# Shaping an antibody against an AsnC family protein

A glutamate sits between a lysine and a leucine, in a loop linking a helix to a strand. It lies on our target, an AsnC family protein from Palleronia, and the binder is an antibody Fv. All structures and effects on binding here come from computation, not experiment.

Target sequence: MMNCVFIHLRCRPGSTYRVADALALKELHSELYSTSGDWDLLMKVYIPEGQDVGRFINDNFLDIEDIERSLTTLTFKAF

Starting binder: VH: QVQLQQSGAEVKKPGSSVKVSCKASGGTFSKTLISWVRQAPGQGLEWMGGIAPKFGRTNYAQKFQGRVTITADESTSTAYMELSSLRSEDTAVYYCAQLSYFSFERSYWGKGTLVTVSS VL: SYVLTQPPSASGTPGQRVAISCSGSNSNSGFPSVHWYQQLPGAAPKLLIYSFDDRASGVPDRFSGSNSGTSASLAISRLQSEDEADYYCAAWFYNKKAKVFGGGTKVTVL

Co-folded model of the target and the binder:
């Protein structure tokens, strides 16, 4: 079973599409949204069961320098 | 819907180069990923590389590094794949494919371009 | 380099369920994301499943994907004659910065 997580990203001003460009080339997310409010992007990612979620995200997504903050929301069941 | 129109079939000699075009219509080109995938006769699919056209960021498969160049022209909504130093084993159908940054549920493929390398 | 292994063929009769496996030679933390493609005879590939189990737009619900951590599976329920095609899995291998396709599975409807 795969763990579904949602990752909010706050990007350096003016860089949101540059960050989206870098994420798209990785082809790791299921869905990616531009959002309003305190966050600039919302990303849906499936993570292999048994994998350290924090390490997976750090190793795969956080090498993008224009990301200022992130917030990961774990999920347990979809309805 | 997006449609991808690829350039026509080509016959090339060993050692030459080929440049295949992929023109997108019916969508926003700058918020997409364009990938190039080839298929030799009777064989499976082989990823060559891709480009995010807005900023020109590319990735290439190591096998093709140094021989492949992928580019995009946002003003014409066209991506290009150029393969140099052609060999007979480069004979294949070359496909372009487009994915949106924001929703991978919609994916579009060109019909393919046959490149034949023979002496 | 990393390899995705699929059975070369699978078959079933109309109405049956057929499943196709996709396993990686590097199975440490599994695949970061697995996509499934259908290629009908003489046609370009078409995305069926992205990110293990999400169906692409317009794909019938009889196509489903799953993952067991070290392998992925595509299932075709209520098999129909038009499902006769080649099926490929694919994944991005971050350490190689490359997308890899499996060798393909020819599905025959008997």
């Amino acid at each position: 079973m795969m763990n579904c997580v949602f990752i909010h990203l706050r990007c350096r001003p003016g860089s949101t599409y540059r960050v989206a460009d870098a994420l798209a080339l990785k082809e790791l997310h299921s869905e990616l949204y531009s959002t309003s409010g305190d966050w600039d992007l919302l990303m849906k990612v499936y993570i292999p069961e048994g994998q350290d979620v924090g390490r997976f995200i750090n190793d795969n997504f956080l090498d993008i320098e224009d990301i200022e903050r992130s917030l990961t929301t774990l999920t347990f069941k979809a309805f | 819907q997006v449609q991808l129109q690829q350039s026509g079939a080509e016959v090339k000699k060993p050692g030459s180069s080929v440049k295949v075009s992929c023109k997108a219509s019916g969508g926003t080109f700058s918020k997409t990923l364009i990938s190039w995938v080839r298929q030799a006769p009777g064989q499976g699919l082989e990823w060559m590389g891709g480009i995010a056209p807005k900023f020109g960021r590319t990735n290439y498969a190591q096998k093709f590094q140094g021989r492949v160049t992928i580019t995009a022209d946002e003003s014409t909504s066209t991506a290009y794949m150029e393969l140099s130093s052609l060999r007979s084993e480069d004979t294949a159908v070359y496909y372009c494919a487009q994915l949106s940054y924001f929703s991978f549920e919609r994916s579009y493929w060109g019909k393919g371009t046959l490149v034949t390398v023979s002496s | 380099s990393y390899v995705l292994t699929q059975p070369p063929s699978a078959s079933g009769t109309p109405g049956q369920r057929v499943a196709i496996s996709c396993s990686g030679s590097n199975s440490n933390s599994g695949f970061p994301s697995v996509h499934w493609y259908q290629q009908l005879p003489g046609a370009a590939p078409k995305l069926l499943i992205y990110s293990f189990d999400d169906r692409a737009s317009g794909v019938p619900d009889r196509f489903s994907g799953s993952n067991s951590g070290t392998s992925a599976s595509l299932a075709i329920s209520r098999l129909q004659s038009e499902d006769e095609a080649d099926y490929y899995c694919a994944a991005w291998f971050y350490n190689k910065k490359a997308k890899v396709f499996g060798g393909g599975t020819k599905v025959t409807v008997l």

Numbering runs sequentially along each chain. Binder residues are marked heavy or light, and all others belong to the target. Each variant is built on and compared with the reference, the best design so far. The first reference is the starting binder, which has no reliably modelled pose.

## Variant 1

Problem: True or false: heavy p.Ala52Val strengthens binding?

Solution: False; predicted binding gets weaker, so the reference stays. Valine adds branched bulk to CDR-H2, but neither design docks convincingly, so contacts cannot explain the difference.

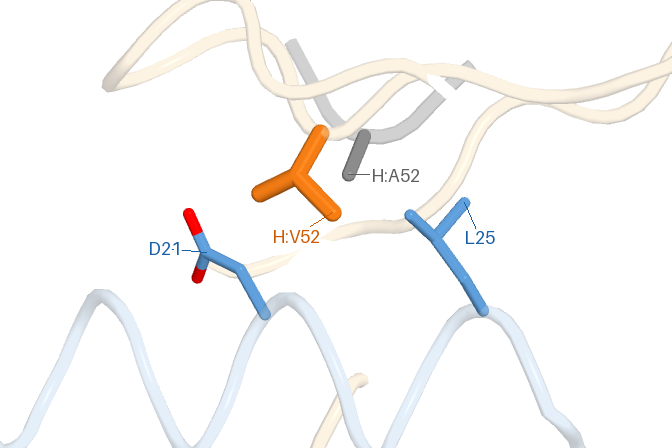
Heavy p.Ala52Val with Asp21 and Leu25, showing the old side chain in gray, the new in orange and target residues in blue. Throughout, dashed lines are the polar contacts of just the one model drawn; the description keeps to bonds found in a majority of the models.

## Variant 2

Problem: If light p.Asp53Ile were adopted, would it be worth keeping?

Solution: Yes, predicted binding improves greatly, and this becomes the reference. A confident pose appears, with light Ile53 of CDR-L2 resting against Met2 and Tyr46. These sulfur-containing and aromatic side chains probably suit a hydrocarbon partner better than a carboxylate, which is costly to take out of water.

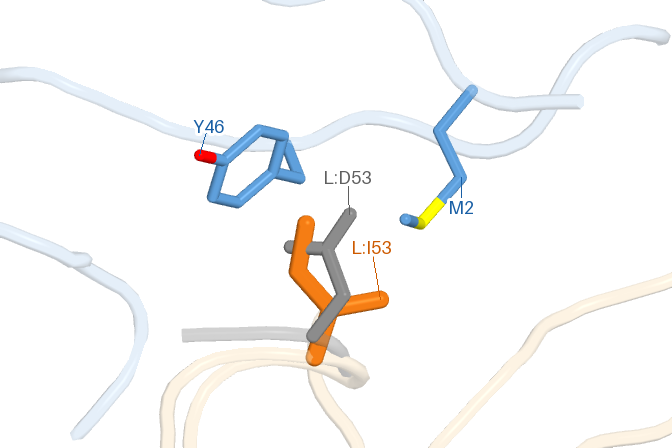
Light p.Asp53Ile with target Met2 and Tyr46.

## Variant 3

Problem: Could heavy p.Leu33Phe/p.Ile51Phe with light p.Ser51Lys weaken the interaction?

Solution: Yes, the predicted loss is large, and the reference stays. Before the changes, heavy Leu33 of CDR-H1 lies against helical Ala24 and Leu25, heavy Ile51 grazes Leu25, and light Ser51 meets Ser30. Afterward no reliable pose remains. The larger side chains may crowd the interface, though none can be blamed individually.

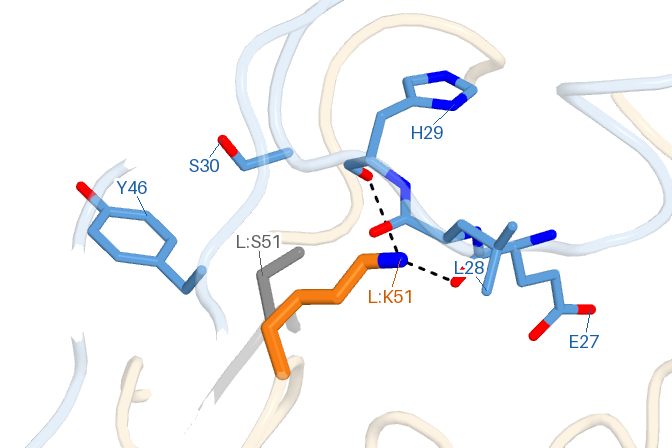
Light p.Ser51Lys with target Glu27, Leu28, His29, Ser30 and Tyr46.

## Variant 4

Problem: Does light p.Pro32Ala/p.Tyr50Glu compromise binding?

Solution: Yes, severely in the prediction, so the reference stays. In CDR-L1, light Ala32 reaches Phe56, whereas proline only brushed Leu28. In the framework, light Tyr50 packed against Ser30, but glutamate hardly reaches His29. Trading that ring for a charge may be the cost, although the changes are not tested separately.

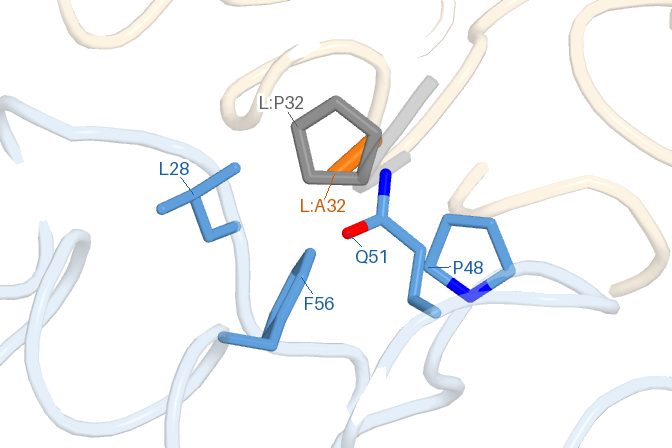
Light p.Pro32Ala with target Leu28, Pro48, Gln51 and Phe56.

## Variant 5

Problem: How is binding affected by heavy p.Leu33Asp?

Solution: Very negatively, by prediction, and the reference stays. Leucine's packing against Ala24 and Leu25 gives way to an uncertain pose. This nonpolar patch probably offers a carboxylate little in exchange for the water it must shed.

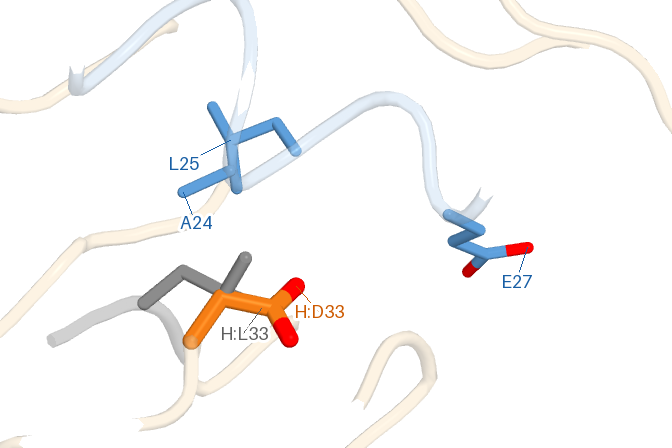
Heavy p.Leu33Asp with target Ala24, Leu25 and Glu27.

## Variant 6

Problem: Is heavy p.Tyr101Phe with light p.Tyr50Ser likely to gain or lose affinity?

Solution: It is predicted to lose affinity, so the reference stays. In CDR-H3, heavy Phe101 still covers Ala20, Asp21 and Ala24 and keeps its backbone hydrogen bond to His29, but lacks the hydroxyl that bonded to Asp21. Light Ser50 gives up tyrosine's contact with Ser30. Either loss could contribute.

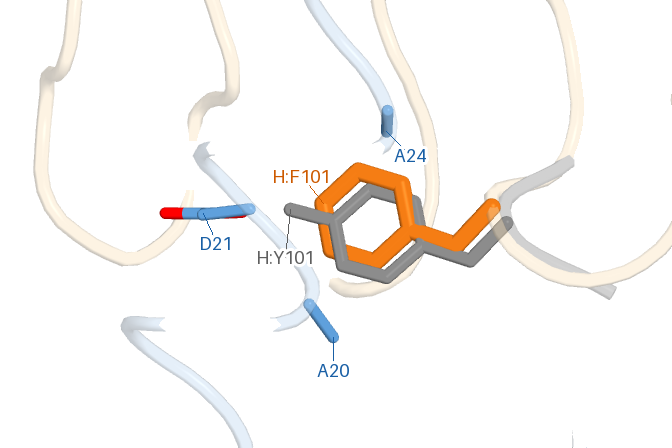
Heavy p.Tyr101Phe with target Ala20, Asp21 and Ala24.

## Variant 7

Problem: True or false: light p.Phe31Val/p.Tyr50Thr/p.Ile53Leu strengthens binding?

Solution: False; predicted binding gets much weaker, and the reference stays. Light Val31 packs against Pro48 and Gln51, which phenylalanine only skimmed, and light Leu53 retains Met2 and Tyr46. Light Thr50, however, has no lasting contact. Every replacement of light Tyr50 accompanies a decline, suggesting that the ring matters, though other changes always come with it.

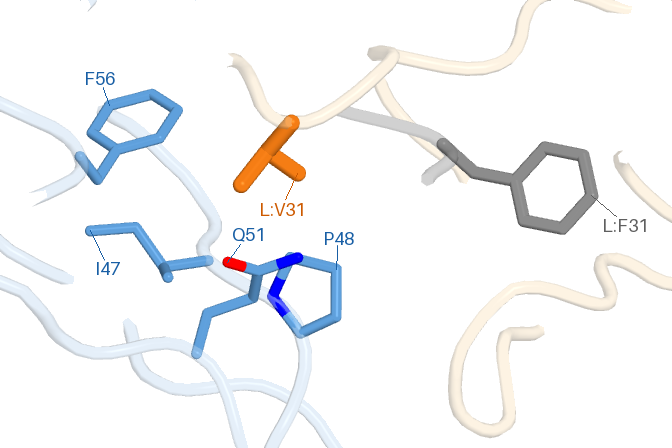
Light p.Phe31Val with target Ile47, Pro48, Gln51 and Phe56, the old binder overlaid on the new pose.

## Variant 8

Problem: Would light p.Pro32Gln/p.Lys99Arg be worth keeping?

Solution: Yes, predicted binding improves, making this the reference. Light Gln32 packs against Phe56 and hydrogen-bonds to Asn60. In CDR-L3, light Arg99 preserves lysine's salt bridge to Glu27 and adds hydrogen bonds to the backbone of Lys26 and Glu27. Arginine's broad, donor-rich tip plausibly suits this loop, but the credit belongs to the pair.

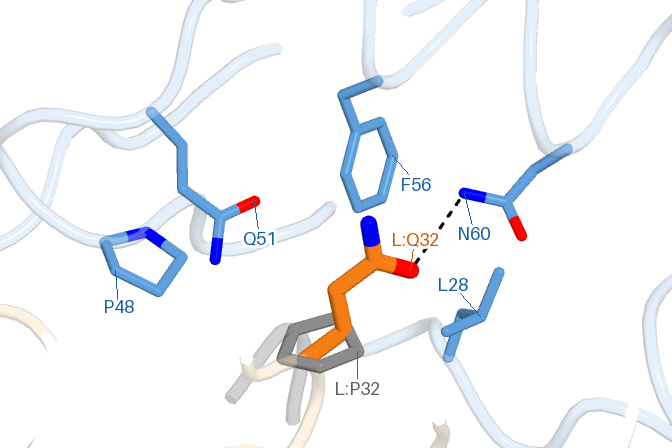
Light p.Pro32Gln with target Leu28, Pro48, Gln51, Phe56 and Asn60.

## Variant 9

Problem: Could heavy p.Leu99Gln with light p.Gln32Pro/p.Trp92Arg weaken the interaction?

Solution: Yes, a sharp weakening is predicted, so the reference stays. Heavy Gln99 loosens leucine's packing against Glu27, and light Pro32 gives up Phe56 and Asn60. Light Arg92 gains a salt bridge to Glu27 and a bond to the Leu25 backbone, but loses tryptophan's contacts with Leu28 and Asn60. The new polar contacts apparently cannot repay these combined losses.

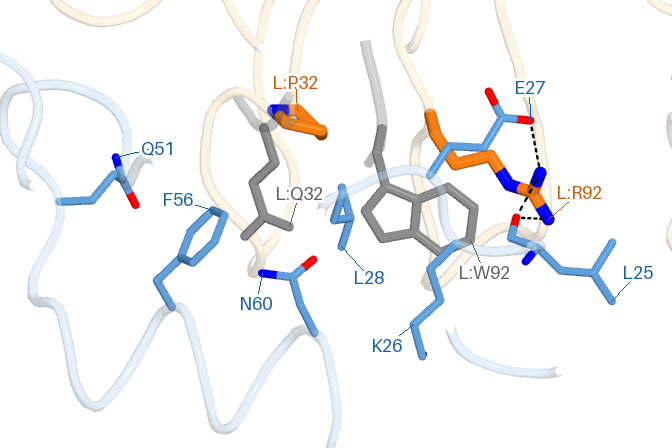
Light p.Gln32Pro/p.Trp92Arg with target Leu25, Lys26, Glu27, Leu28, Gln51, Phe56 and Asn60.

## Variant 10

Problem: Does heavy p.Phe55Ile/p.Phe104Tyr compromise binding?

Solution: Yes, predicted binding falls steeply, and the reference stays. Heavy Ile55 still meets Tyr17 and Arg18. Heavy Tyr104 keeps its packing against Glu27 and His29 and adds hydrogen bonds to His29 and the Ala24 backbone, while light His35 loses its packing against Glu27. These contacts do not explain so large a drop.

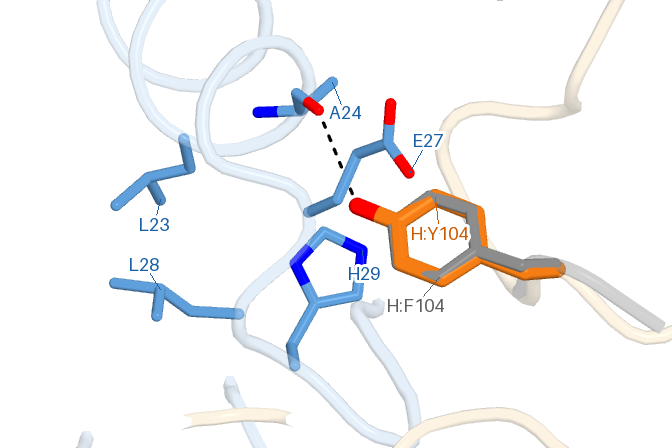
Heavy p.Phe104Tyr with target Leu23, Ala24, Glu27, Leu28 and His29.

## Variant 11

Problem: How is binding affected by light p.Ile53Val/p.Tyr94Arg/p.Arg99Lys?

Solution: Negatively, in the model, so the reference stays. Light Val53 retains Met2 and Tyr46, and light Arg94 touches Asn60 as well as tyrosine's partner, Asp59. Light Lys99 keeps the Glu27 salt bridge but loses arginine's bonds to the loop backbone. This fits a preference for arginine there without isolating it.

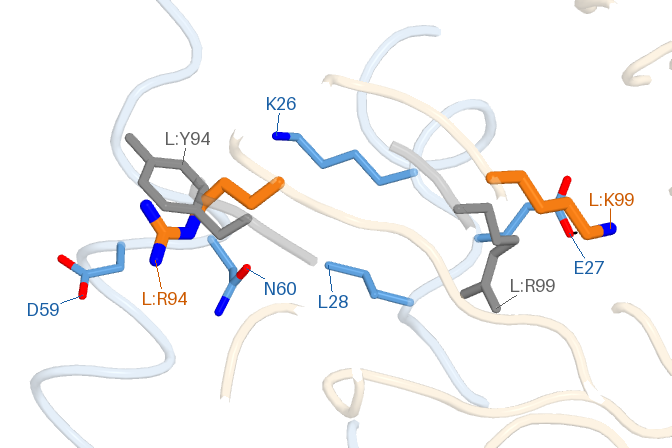
Light p.Tyr94Arg/p.Arg99Lys with target Lys26, Glu27, Leu28, Asp59 and Asn60.

## Variant 12

Problem: Is heavy p.Phe55Tyr likely to gain or lose affinity?

Solution: Likely neither; predicted affinity holds, and the reference stays. Both CDR-H2 rings lie against Tyr17 and Arg18, and the hydroxyl finds no bonding partner. Elsewhere, light Arg99 loses its Glu27 salt bridge without an evident net cost.

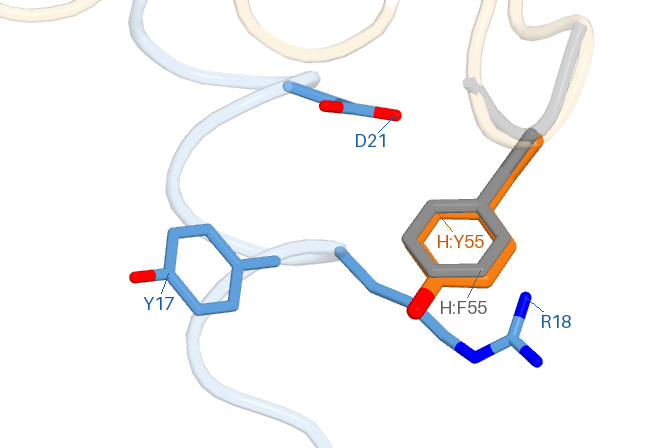
Heavy p.Phe55Tyr with target Tyr17, Arg18 and Asp21.

## Variant 13

Problem: True or false: heavy p.Tyr101Leu/p.Phe102Gly with light p.Ser51Val strengthens binding?

Solution: True, predicted binding improves, and this becomes the reference. Heavy Leu101 keeps Ala24 but releases Ala20 and Asp21, so the Asp21 hydrogen bond is dispensable here. Heavy Gly102 sheds packing against Leu32 and Tyr33. Both keep their backbone bonds, to His29 and Leu32 respectively.

Light Val51 reaches beyond Ser30 to Leu28 and Tyr46, and light Asp54 also engages Tyr46, while light Tyr50 leaves Ser30. Better CDR-L2 packing may drive the gain, though the trimmed CDR-H3 could also help.

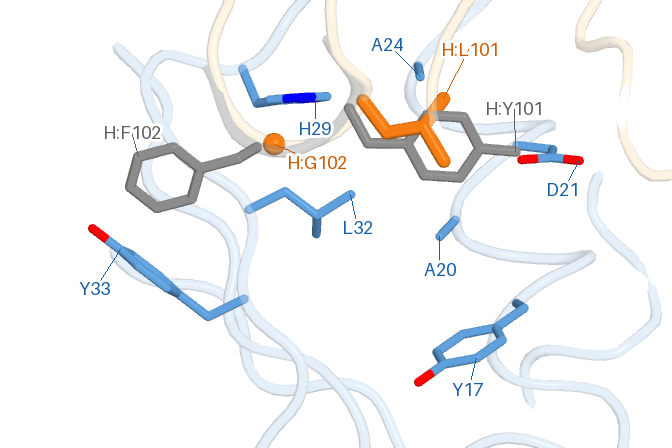
Heavy p.Tyr101Leu/p.Phe102Gly with target Tyr17, Ala20, Asp21, Ala24, His29, Leu32 and Tyr33.

## Variant 14

Problem: Would heavy p.Gly102Arg with light p.Phe31Tyr/p.Asp54Gly be worth keeping?

Solution: No, predicted binding declines, and the reference stays. Heavy Arg102 adds packing against Tyr33 and keeps the Leu32 backbone bond, while light Tyr31 keeps its backbone bond to Gln51. Light Gly54 abandons aspartate's hydrogen bonds to Ser30 and Tyr46. Leaving those hydroxyls without their acceptor is a plausible cause.

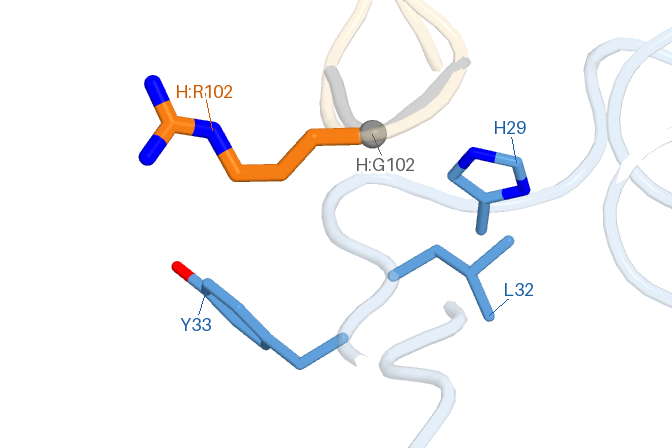
Heavy p.Gly102Arg with target His29, Leu32 and Tyr33.

## Variant 15

Problem: Could heavy p.Leu101Val/p.Ser103Asp with light p.Phe31Ile weaken the interaction?

Solution: Unlikely; predicted binding stays similar, and the reference is retained. Heavy Val101 touches Ala20 as well as Ala24, and heavy Asp103, like serine, only skims the target. Heavy Val101 and light Ile31 preserve their backbone bonds to His29 and Gln51, which may explain the tolerance.

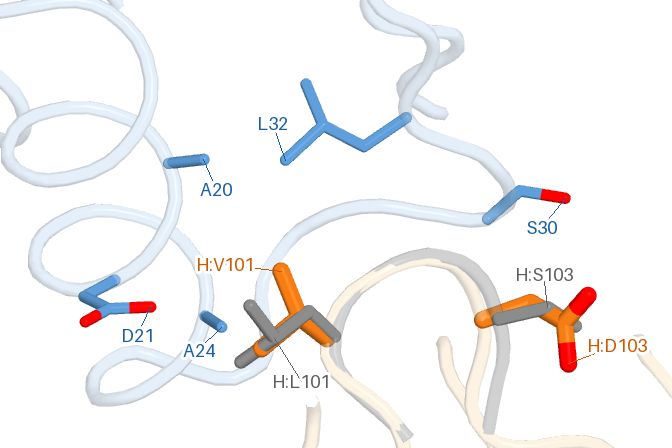
Heavy p.Leu101Val/p.Ser103Asp with target Ala20, Asp21, Ala24, Ser30 and Leu32.

## The resulting design

Variant 13 is the best overall, with a confident interface and far stronger predicted binding than the start. It carries heavy p.Tyr101Leu/p.Phe102Gly and light p.Pro32Gln/p.Ser51Val/p.Asp53Ile/p.Lys99Arg.

Final binder: VH: QVQLQQSGAEVKKPGSSVKVSCKASGGTFSKTLISWVRQAPGQGLEWMGGIAPKFGRTNYAQKFQGRVTITADESTSTAYMELSSLRSEDTAVYYCAQLSLGSFERSYWGKGTLVTVSS VL: SYVLTQPPSASGTPGQRVAISCSGSNSNSGFQSVHWYQQLPGAAPKLLIYVFIDRASGVPDRFSGSNSGTSASLAISRLQSEDEADYYCAAWFYNKKARVFGGGTKVTVL

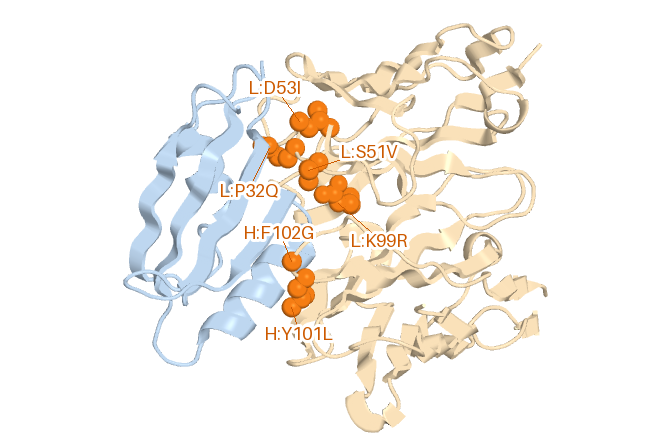
The final complex, with the target pale blue, the binder pale orange and side chains that differ from the start as orange spheres.

## What the target wants

The predictions favor nonpolar side chains on two patches: light Ile53 against Met2 and Tyr46, and heavy Leu33 against Ala24 and Leu25. These have the clearest support, since each is tested alone against aspartate.

Other preferences are inferred from combined changes. Around the Glu27 loop, the models favor light Arg99 for charge and backbone bonding, with packing from light Trp92, heavy Leu99 and heavy Phe104. Ser30 and Tyr46 suit compact light Val51 beside an acceptor, light Asp54. Light Gln32 offers both packing against Phe56 and an amide, which finally bonds to Gln51. Heavy positions 101 and 102 can be small, as their backbones hold His29 and Leu32, and either phenylalanine or tyrosine serves at heavy position 55.

The predictions argue against carboxylates on the nonpolar patches and, less directly, against crowding the site or replacing light Tyr50. An added hydrogen bond or salt bridge is no guarantee of better predicted binding.